# Redesigning a minibinder against a Virgisporangium antitoxin domain

A tyrosine projects from a helix of the target, an antitoxin Xre/MbcA/ParS-like toxin-binding domain-containing protein from Virgisporangium. Around it lie small hydrophobic residues, a loop and several arginines. The starting binder, a 92-residue miniprotein, laid three strands across this site. All structures and binding effects described here were computed, and none were measured.

Target: MTLLGEPGAATTEQPALTAVRDECVAALGTDLVAYLLGAGSVSDLRTWRMGEALATRAGELRLRAAHAVLSQFKDTEHARAWLRRPNADLDGQPPASALRVATTWRGVVPVIEAAELPT

Starting binder: MLEKELKKRVEELEKETGKKLKFDWFLFPEKDKKGKPKYSFGISIRVKKDDGSWEEVGPLLIKVDKDKENFEKIILKNYKIFLFKVLIKLLN

Backbone model:
Amino acid sequence: MTLLGEPGAATTEQPALTAVRDECVAALGTDLVAYLLGAGSVSDLRTWRMGEALATRAGELRLRAAHAVLSQFKDTEHARAWLRRPNADLDGQPPASALRVATTWRGVVPVIEAAELPT
Amino acid sequence: MLEKELKKRVEELEKETGKKLKFDWFLFPEKDKKGKPKYSFGISIRVKKDDGSWEEVGPLLIKVDKDKENFEKIILKNYKIFLFKVLIKLLN
């Protein structure tokens, strides 16, 4: 049984996924966004931008989780650095790598919660 | 090692073009579909525009085999090709 949606998602209006993508690319760079969505190269992201990758539930979850992470930092440089660093609350994984393997909201929630911790 | 060479090359590019640049990079271990260990290497370079904002000039994302003794040389070879493309874009 796959987990359907975040508990709070049904009660608030969410921004369009393409707008979320564009904000994440501007803040994090095309390389990191392509990576966390599962791409092997930047050309995969170009195909992804032309449609079908955004239709996957895993891709949407990863992207919205990355977007939520951005809100925990006062600037994009700190958010990008945090996403790249091994993280003790994520069993030593960089948070971007933890997002890359997540397929359900249960997989992305620990990354969002780790970004909320003071450090 | 890898970070020092990446930084050195960006600094050289700044001197050659007169532009202000910055970069961010990562090297993440992973496995492919068959379980073969890989690294994902990514880097993005940004140029400072006249209005003070930063514009992405070129990202690079590649996978390399983790088990190869010379994976850093493979990364740096791709990086050199990538930087030539960035140079052309900055001069236009």
């Amino acid at each position: 049984m796959t987990l359907l949606g975040e508990p709070g998602a049904a009660t608030t209006e969410q921004p369009a996924l393409t707008a979320v993508r564009d904000e994440c690319v501007a803040a994090l760079g095309t390389d990191l966004v392509a990576y966390l969505l599962g791409a092997g190269s930047v050309s995969d992201l170009r195909t992804w931008r032309m449609g079908e990758a955004l239709a996957t539930r895993a891709g949407e979850l990863r992207l919205r989780a990355a977007h939520a992470v951005l809100s925990q930092f006062k600037d994009t440089e700190h958010a990008r650095a945090w996403l790249r660093r091994p993280n003790a609350d994520l069993d030593g994984q960089p948070p971007a790598s933890a997002l890359r393997v997540a397929t359900t909201w249960r997989g992305v929630v620990p990354v969002i919660e780790a970004a909320e911790l003071p450090t | 090692m890898l970070e020092k060479e990446l930084k050195k090359r960006v600094e050289e590019l700044e001197k050659e073009t007169g532009k202000k640049l910055k970069f961010d990079w990562f090297l993440f271990p992973e496995k492919d579909k068959k379980g073969k260990p890989k690294y994902s290497f990514g880097i993005s370079i940004r140029v400072k525009k006249d209005d003070g904002s930063w514009e992405e000039v070129g990202p690079l994302l590649i996978k390399v085999d983790k088990d190869k003794e010379n994976f850093e040389k493979i990364i740096l070879k791709n990086y050199k090709i990538f930087l030539f493309k960035v140079l052309i874009k900055l001069l236009n």

The binder's Phe26, Phe28, Ser40 and Leu61 surrounded the target's Tyr35, while its Asp24 and Glu30 paired with target arginines. Each variant was compared with the template, meaning the best design up to that point.

## D24E and L61Q

D24E with L61Q was expected to weaken binding greatly. No reliable complex emerged. Binder Asp24 had formed salt bridges with target Arg80 and Arg84, and binder Leu61 had rested against target Ala34, Tyr35 and Ala39. A polar amide may suit that hydrophobic patch poorly, though the longer acid could also have contributed.

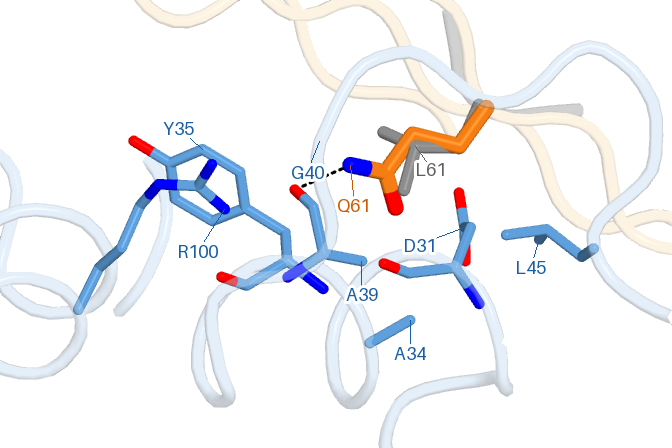
L61Q near target Ala34, Tyr35 and Ala39, with the old side chain gray, the new one orange and target residues blue. Dashes in these pictures mark polar contacts in a single prediction; the text goes by what most predictions agree on, which may be fewer bonds.

## F28L and S44D

The binder carrying F28L and S44D underperformed the template in predicted binding. It also sat differently on the target. Leu28 kept the phenylalanine's contacts with target Tyr35, Arg84 and Pro94 but not Ala96. Binder Ser44 had grazed target Asp31, so an aspartate there may have been repelled.

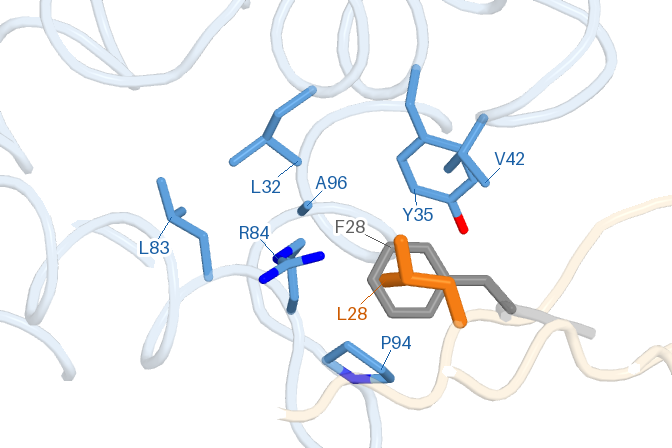
F28L with target Tyr35, Arg84, Pro94 and Ala96.

## K22R and K63R

With K22R and K63R, predicted affinity fell sharply. Binder Lys22 had paired with target Glu77, whereas Arg22 lay near the like-charged target Arg80. Binder Arg63 gained a backbone hydrogen bond to target Ser41 but remained close to Arg100. Keeping a charge did not preserve its pairing.

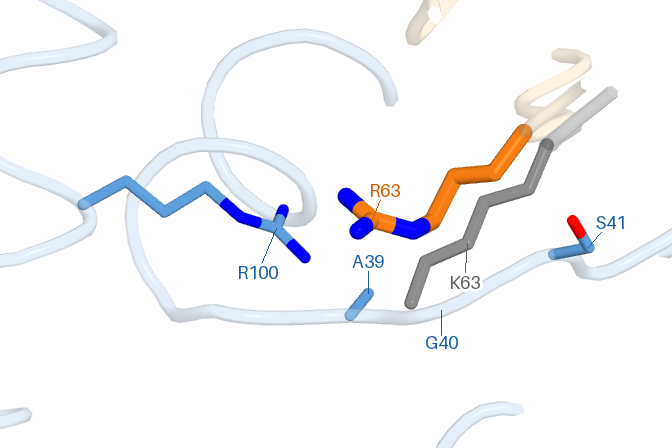
K63R with target Gly40, Ser41 and Arg100.

## F28W, I43L, E56R and I62L

F28W, I43L, E56R and I62L together were expected to weaken binding severely. The binder found no dependable placement. Tryptophan may have crowded target Tyr35 and Pro94, and arginine replaced a glutamate that had hydrogen-bonded to target Thr30. No single substitution could be blamed.

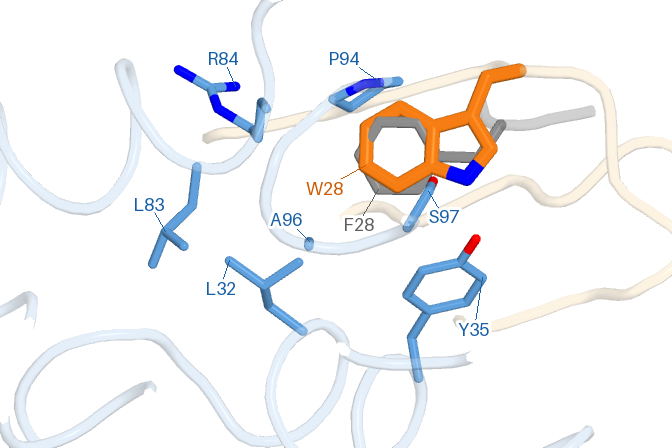
F28W laid onto the earlier pose, with target Tyr35, Arg84 and Pro94.

## F26A and L61Y

The F26A and L61Y variant fell far short of the template in modelled binding. Its position on the target was uncertain. Alanine removed a ring that had touched target Asp31, Leu32, Tyr35 and Arg84, while tyrosine added bulk at binder position 61. Either could have spoiled the fit.

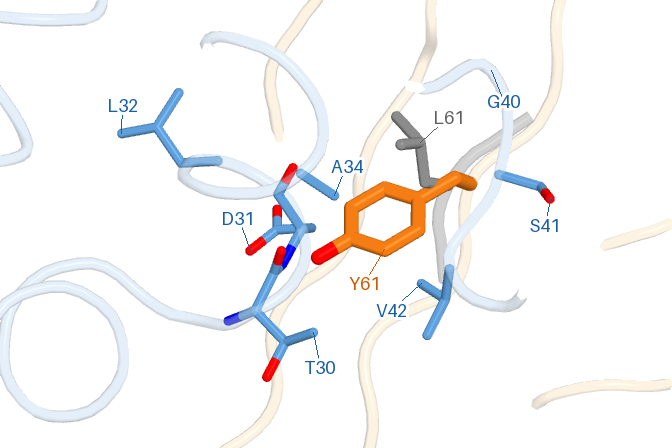
L61Y laid onto the earlier pose, with target Ala34, Gly40 and Val42.

## V10I and K63N

For V10I with K63N, computed affinity worsened. Binder position 10 stayed away from the interface. Asn63 hydrogen-bonded to the backbone of target Gly40 and shed the lysine's repulsion with target Arg100. These apparently helpful changes did not explain the decline.

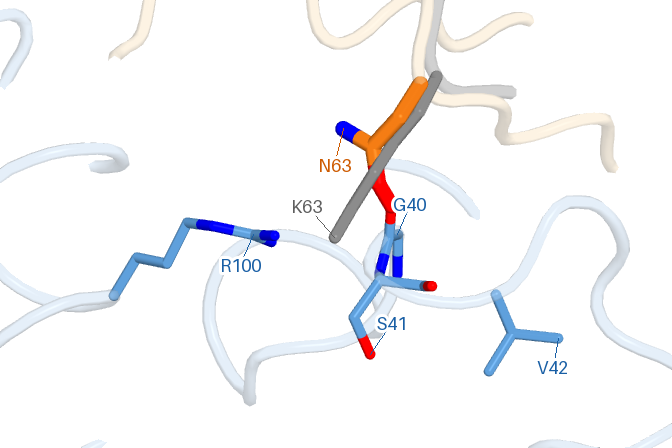
K63N with target Gly40 and Arg100.

## E30D

E30D was expected to weaken binding. Binder Asp30 still formed the salt bridge that glutamate had made with target Arg100. Being one methylene shorter, it may have reached the arginine with poorer geometry.

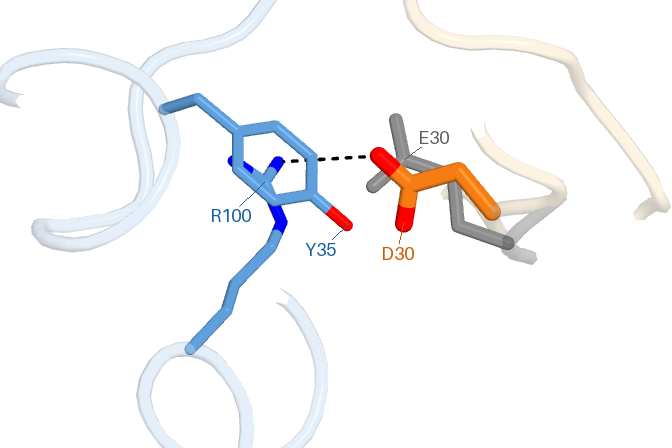
E30D with target Tyr35 and Arg100.

## L60N

The L60N binder greatly underperformed the template in predicted binding. No trustworthy complex formed, although binder Leu60 had only brushed target Asp31 and Val42. Asparagine favors strands less than leucine does, so the damage may have been to the binder's own structure.

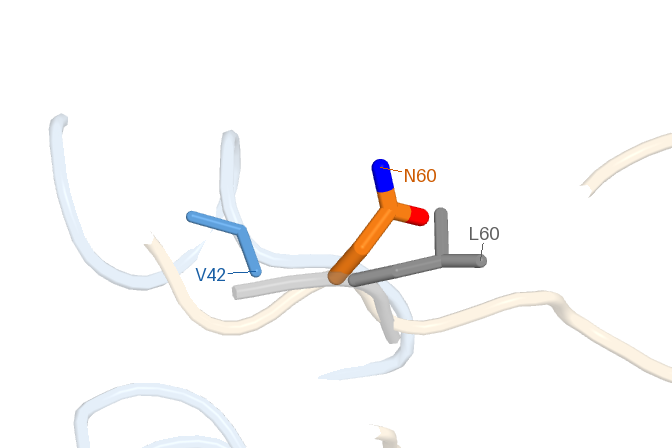
L60N laid onto the earlier pose, with target Val42.

## D24H and P59L

With D24H and P59L, predicted affinity dropped steeply. The binding mode was unresolved. Histidine removed the negative charge facing target Arg80 and Arg84, and leucine enlarged a residue lying against target Thr30 and Asp31. Their effects could not be separated.

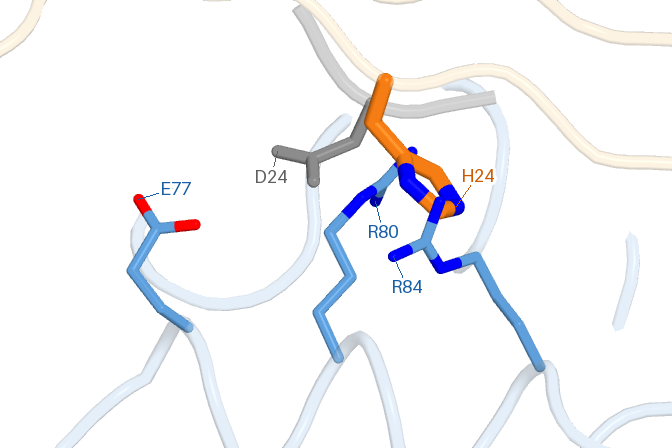
D24H laid onto the earlier pose, with target Glu77, Arg80 and Arg84.

## K38M and P59A

K38M with P59A was expected to improve binding, and this variant became the template. Binder Ala59 kept the proline's contacts with target Thr30 and Asp31 and added Leu45. Alanine also supplies a backbone NH that proline lacks, which may have helped the strand settle against the target. Binder position 38 made no lasting contact before or after, but an indirect contribution remained possible.

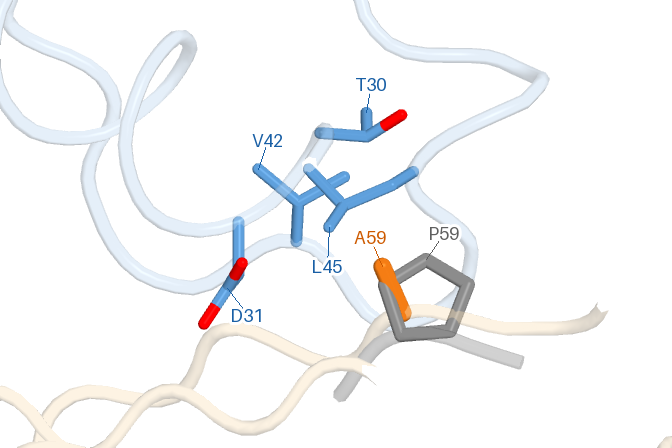
P59A with target Thr30, Asp31 and Leu45.

## D24Q

The binder carrying D24Q roughly matched the template in predicted binding and was not kept. Binder Gln24 still lay against target Arg80 but lost the salt bridge, suggesting that this charge was dispensable.

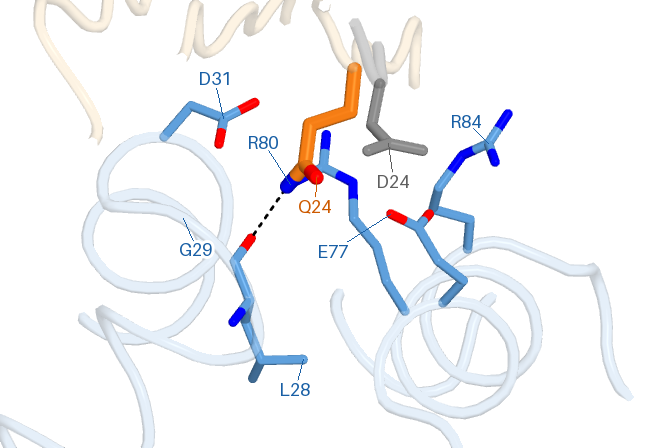
D24Q with target Glu77, Arg80 and Arg84.

## I62E

With I62E, computed affinity improved, and the substitution entered the template. Both old and new binder residues merely skimmed target Ser41, so direct contacts offered no explanation. Extra negative charge might have suited an arginine-rich site.

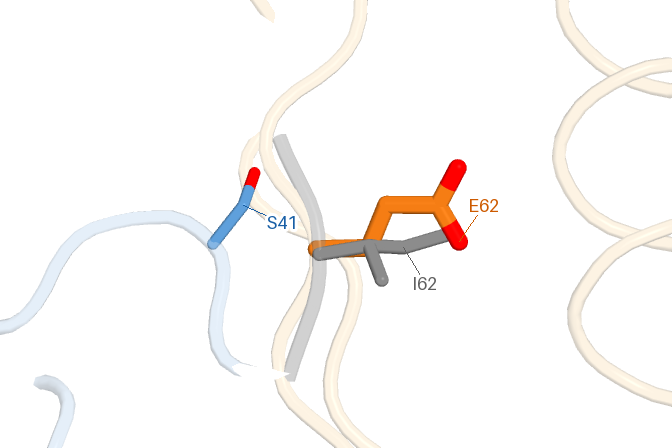
I62E with target Ser41.

## E30S

E30S was expected to weaken binding greatly. Short, neutral binder Ser30 lost the salt bridge to target Arg100 and had no steady replacement partner. Together with E30D, this suggested that both charge and reach mattered.

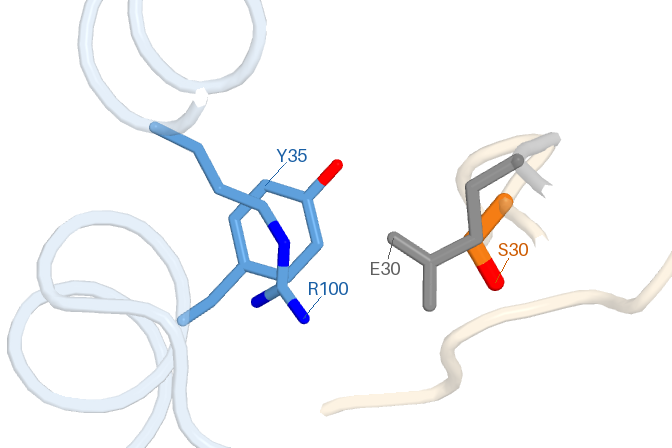
E30S with target Tyr35 and Arg100.

## F28L, K48Q, F84K and K89I

The binder carrying F28L, K48Q, F84K and K89I outperformed the template in modelled binding and replaced it. Leu28 preserved contacts with target Tyr35, Arg84 and Pro94, and Ile89 newly touched the target's Arg46. Binder positions 48 and 84 stayed off the interface.

Nearby, binder Pro29 gained contact with target Pro94 and a backbone hydrogen bond to Tyr35, while binder Lys22 lost its salt bridge. Credit belonged to the set as a whole. F28L had fared worse alongside S44D, so its value may have depended on context.

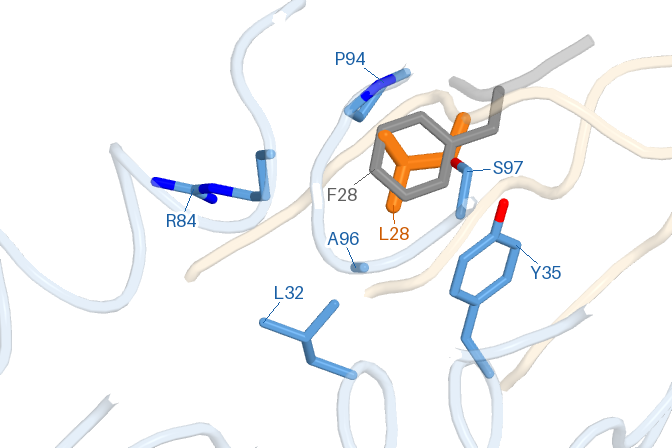
F28L with target Tyr35, Arg84 and Pro94.

## F26K and L61H

For F26K with L61H, predicted affinity worsened drastically. No convincing arrangement remained. Both hydrophobic binder residues had flanked target Tyr35. Their replacements were polar, and the lysine may also have been repelled by target Arg84.

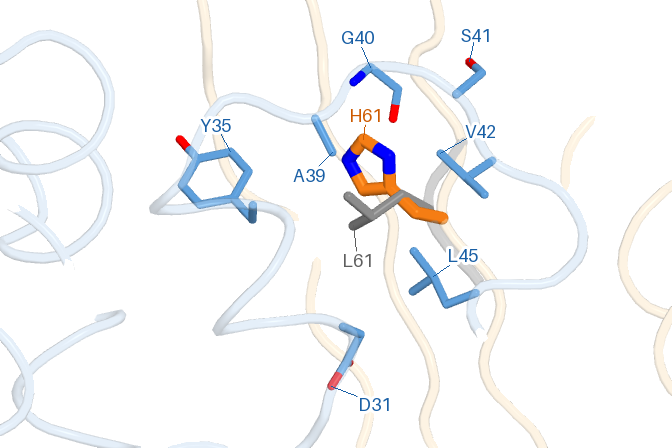
L61H laid onto the earlier pose, with target Tyr35, Val42 and Leu45.

## L61F

L61F was expected to weaken binding greatly. Binder Phe61 still touched target Tyr35 and Ala39 and reached Gly40 and Ser41. However, it lost Ala34, Leu45 and the backbone hydrogen bond to Val42. The flat ring apparently could not sit where branched leucine had, so hydrophobicity alone seemed insufficient.

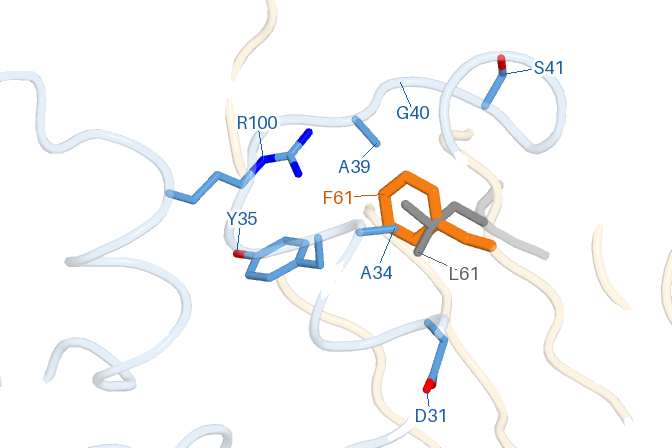
L61F with target Ala34, Tyr35, Ala39 and Gly40.

## L28G

The L28G binder underperformed the template in predicted binding. Leucine had nestled against target Tyr35, Arg84 and Pro94, whereas glycine scarcely reached Tyr35. The lost packing, and perhaps a looser strand, apparently outweighed a restored salt bridge between binder Lys22 and target Glu77.

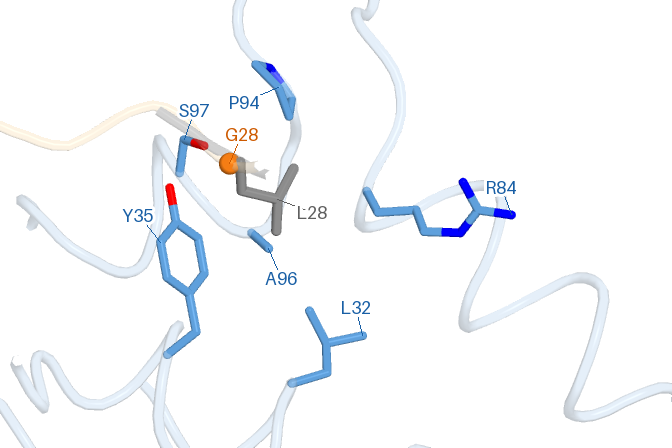
L28G with target Tyr35, Arg84 and Pro94.

## P29I, E30L, S40N and R46E

With P29I, E30L, S40N and R46E, computed affinity fell heavily. The complex could not be placed with confidence. The original binder residues had engaged target Pro94, Arg100, Tyr35 and Ala26, respectively. Losing Glu30 was a plausible cause, given E30S, but the others may have added to it.

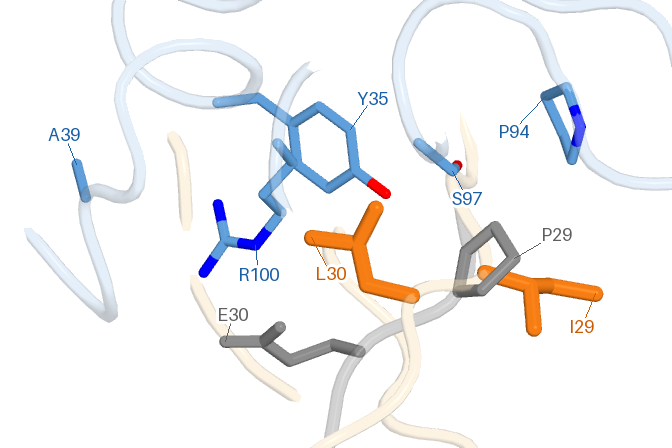
E30L and P29I laid onto the earlier pose, with target Tyr35, Pro94 and Arg100.

## E30Q, R46K, L60I and F82R

E30Q, R46K, L60I and F82R together were expected to weaken binding, so the template stood. Binder Gln30 lost the salt bridge to target Arg100, Lys46 lost the hydrogen bond to the target's Ala26 backbone, and Ile60 no longer rested on target Ser43. Binder Arg82 gained a salt bridge to target Asp44 and a hydrogen bond to the Ser43 backbone, seemingly too little to compensate.

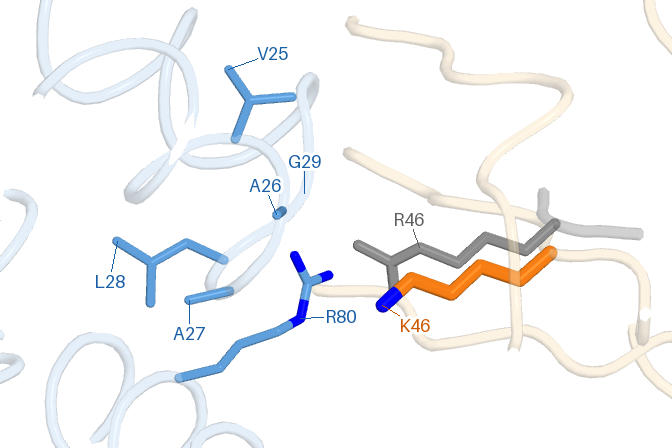
R46K with target Ala26 and Arg80.

## The final design

The best design combined K38M, P59A, I62E, F28L, K48Q, F84K and K89I. It was predicted to bind far better than the starting binder, with a confidently modelled interface.

Final binder: MLEKELKKRVEELEKETGKKLKFDWFLLPEKDKKGKPMYSFGISIRVQKDDGSWEEVGALLEKVDKDKENFEKIILKNYKIFLKKVLIILLN

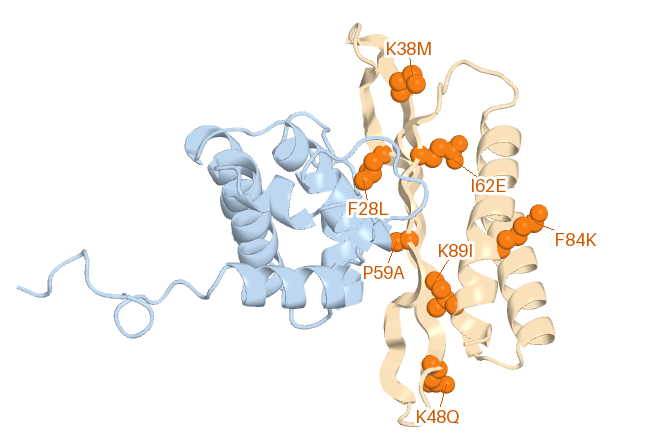
The final complex, with the target pale blue, the binder pale orange and side chains that differ from the start as orange spheres.

## What this target wants from a binder

The predictions favored a close hydrophobic fit around target Tyr35, made by binder Phe26, Leu28 and Leu61. Every variant that replaced Leu61 fared far worse, including phenylalanine alone. Position 28 accommodated leucine or phenylalanine, while glycine lost ground. Phe26 looked worth keeping, though it was only ever changed together with Leu61.

Among the charges, the predictions most clearly favored binder Glu30, long and acidic, opposite target Arg100. Binder position 24 tolerated neutral glutamine, and Glu62 helped for reasons that remained unclear.

Backbone pairing also carried the modelled interface, with binder Ala59 and Leu61 hydrogen-bonding to target Leu45 and Val42. The predictions favored a small residue at 59 and leucine at 60, although Ala59 was never tested alone. They argued against bulky or polar replacements at 61, asparagine at 60, an empty position 28, and any shortening or neutralizing of Glu30.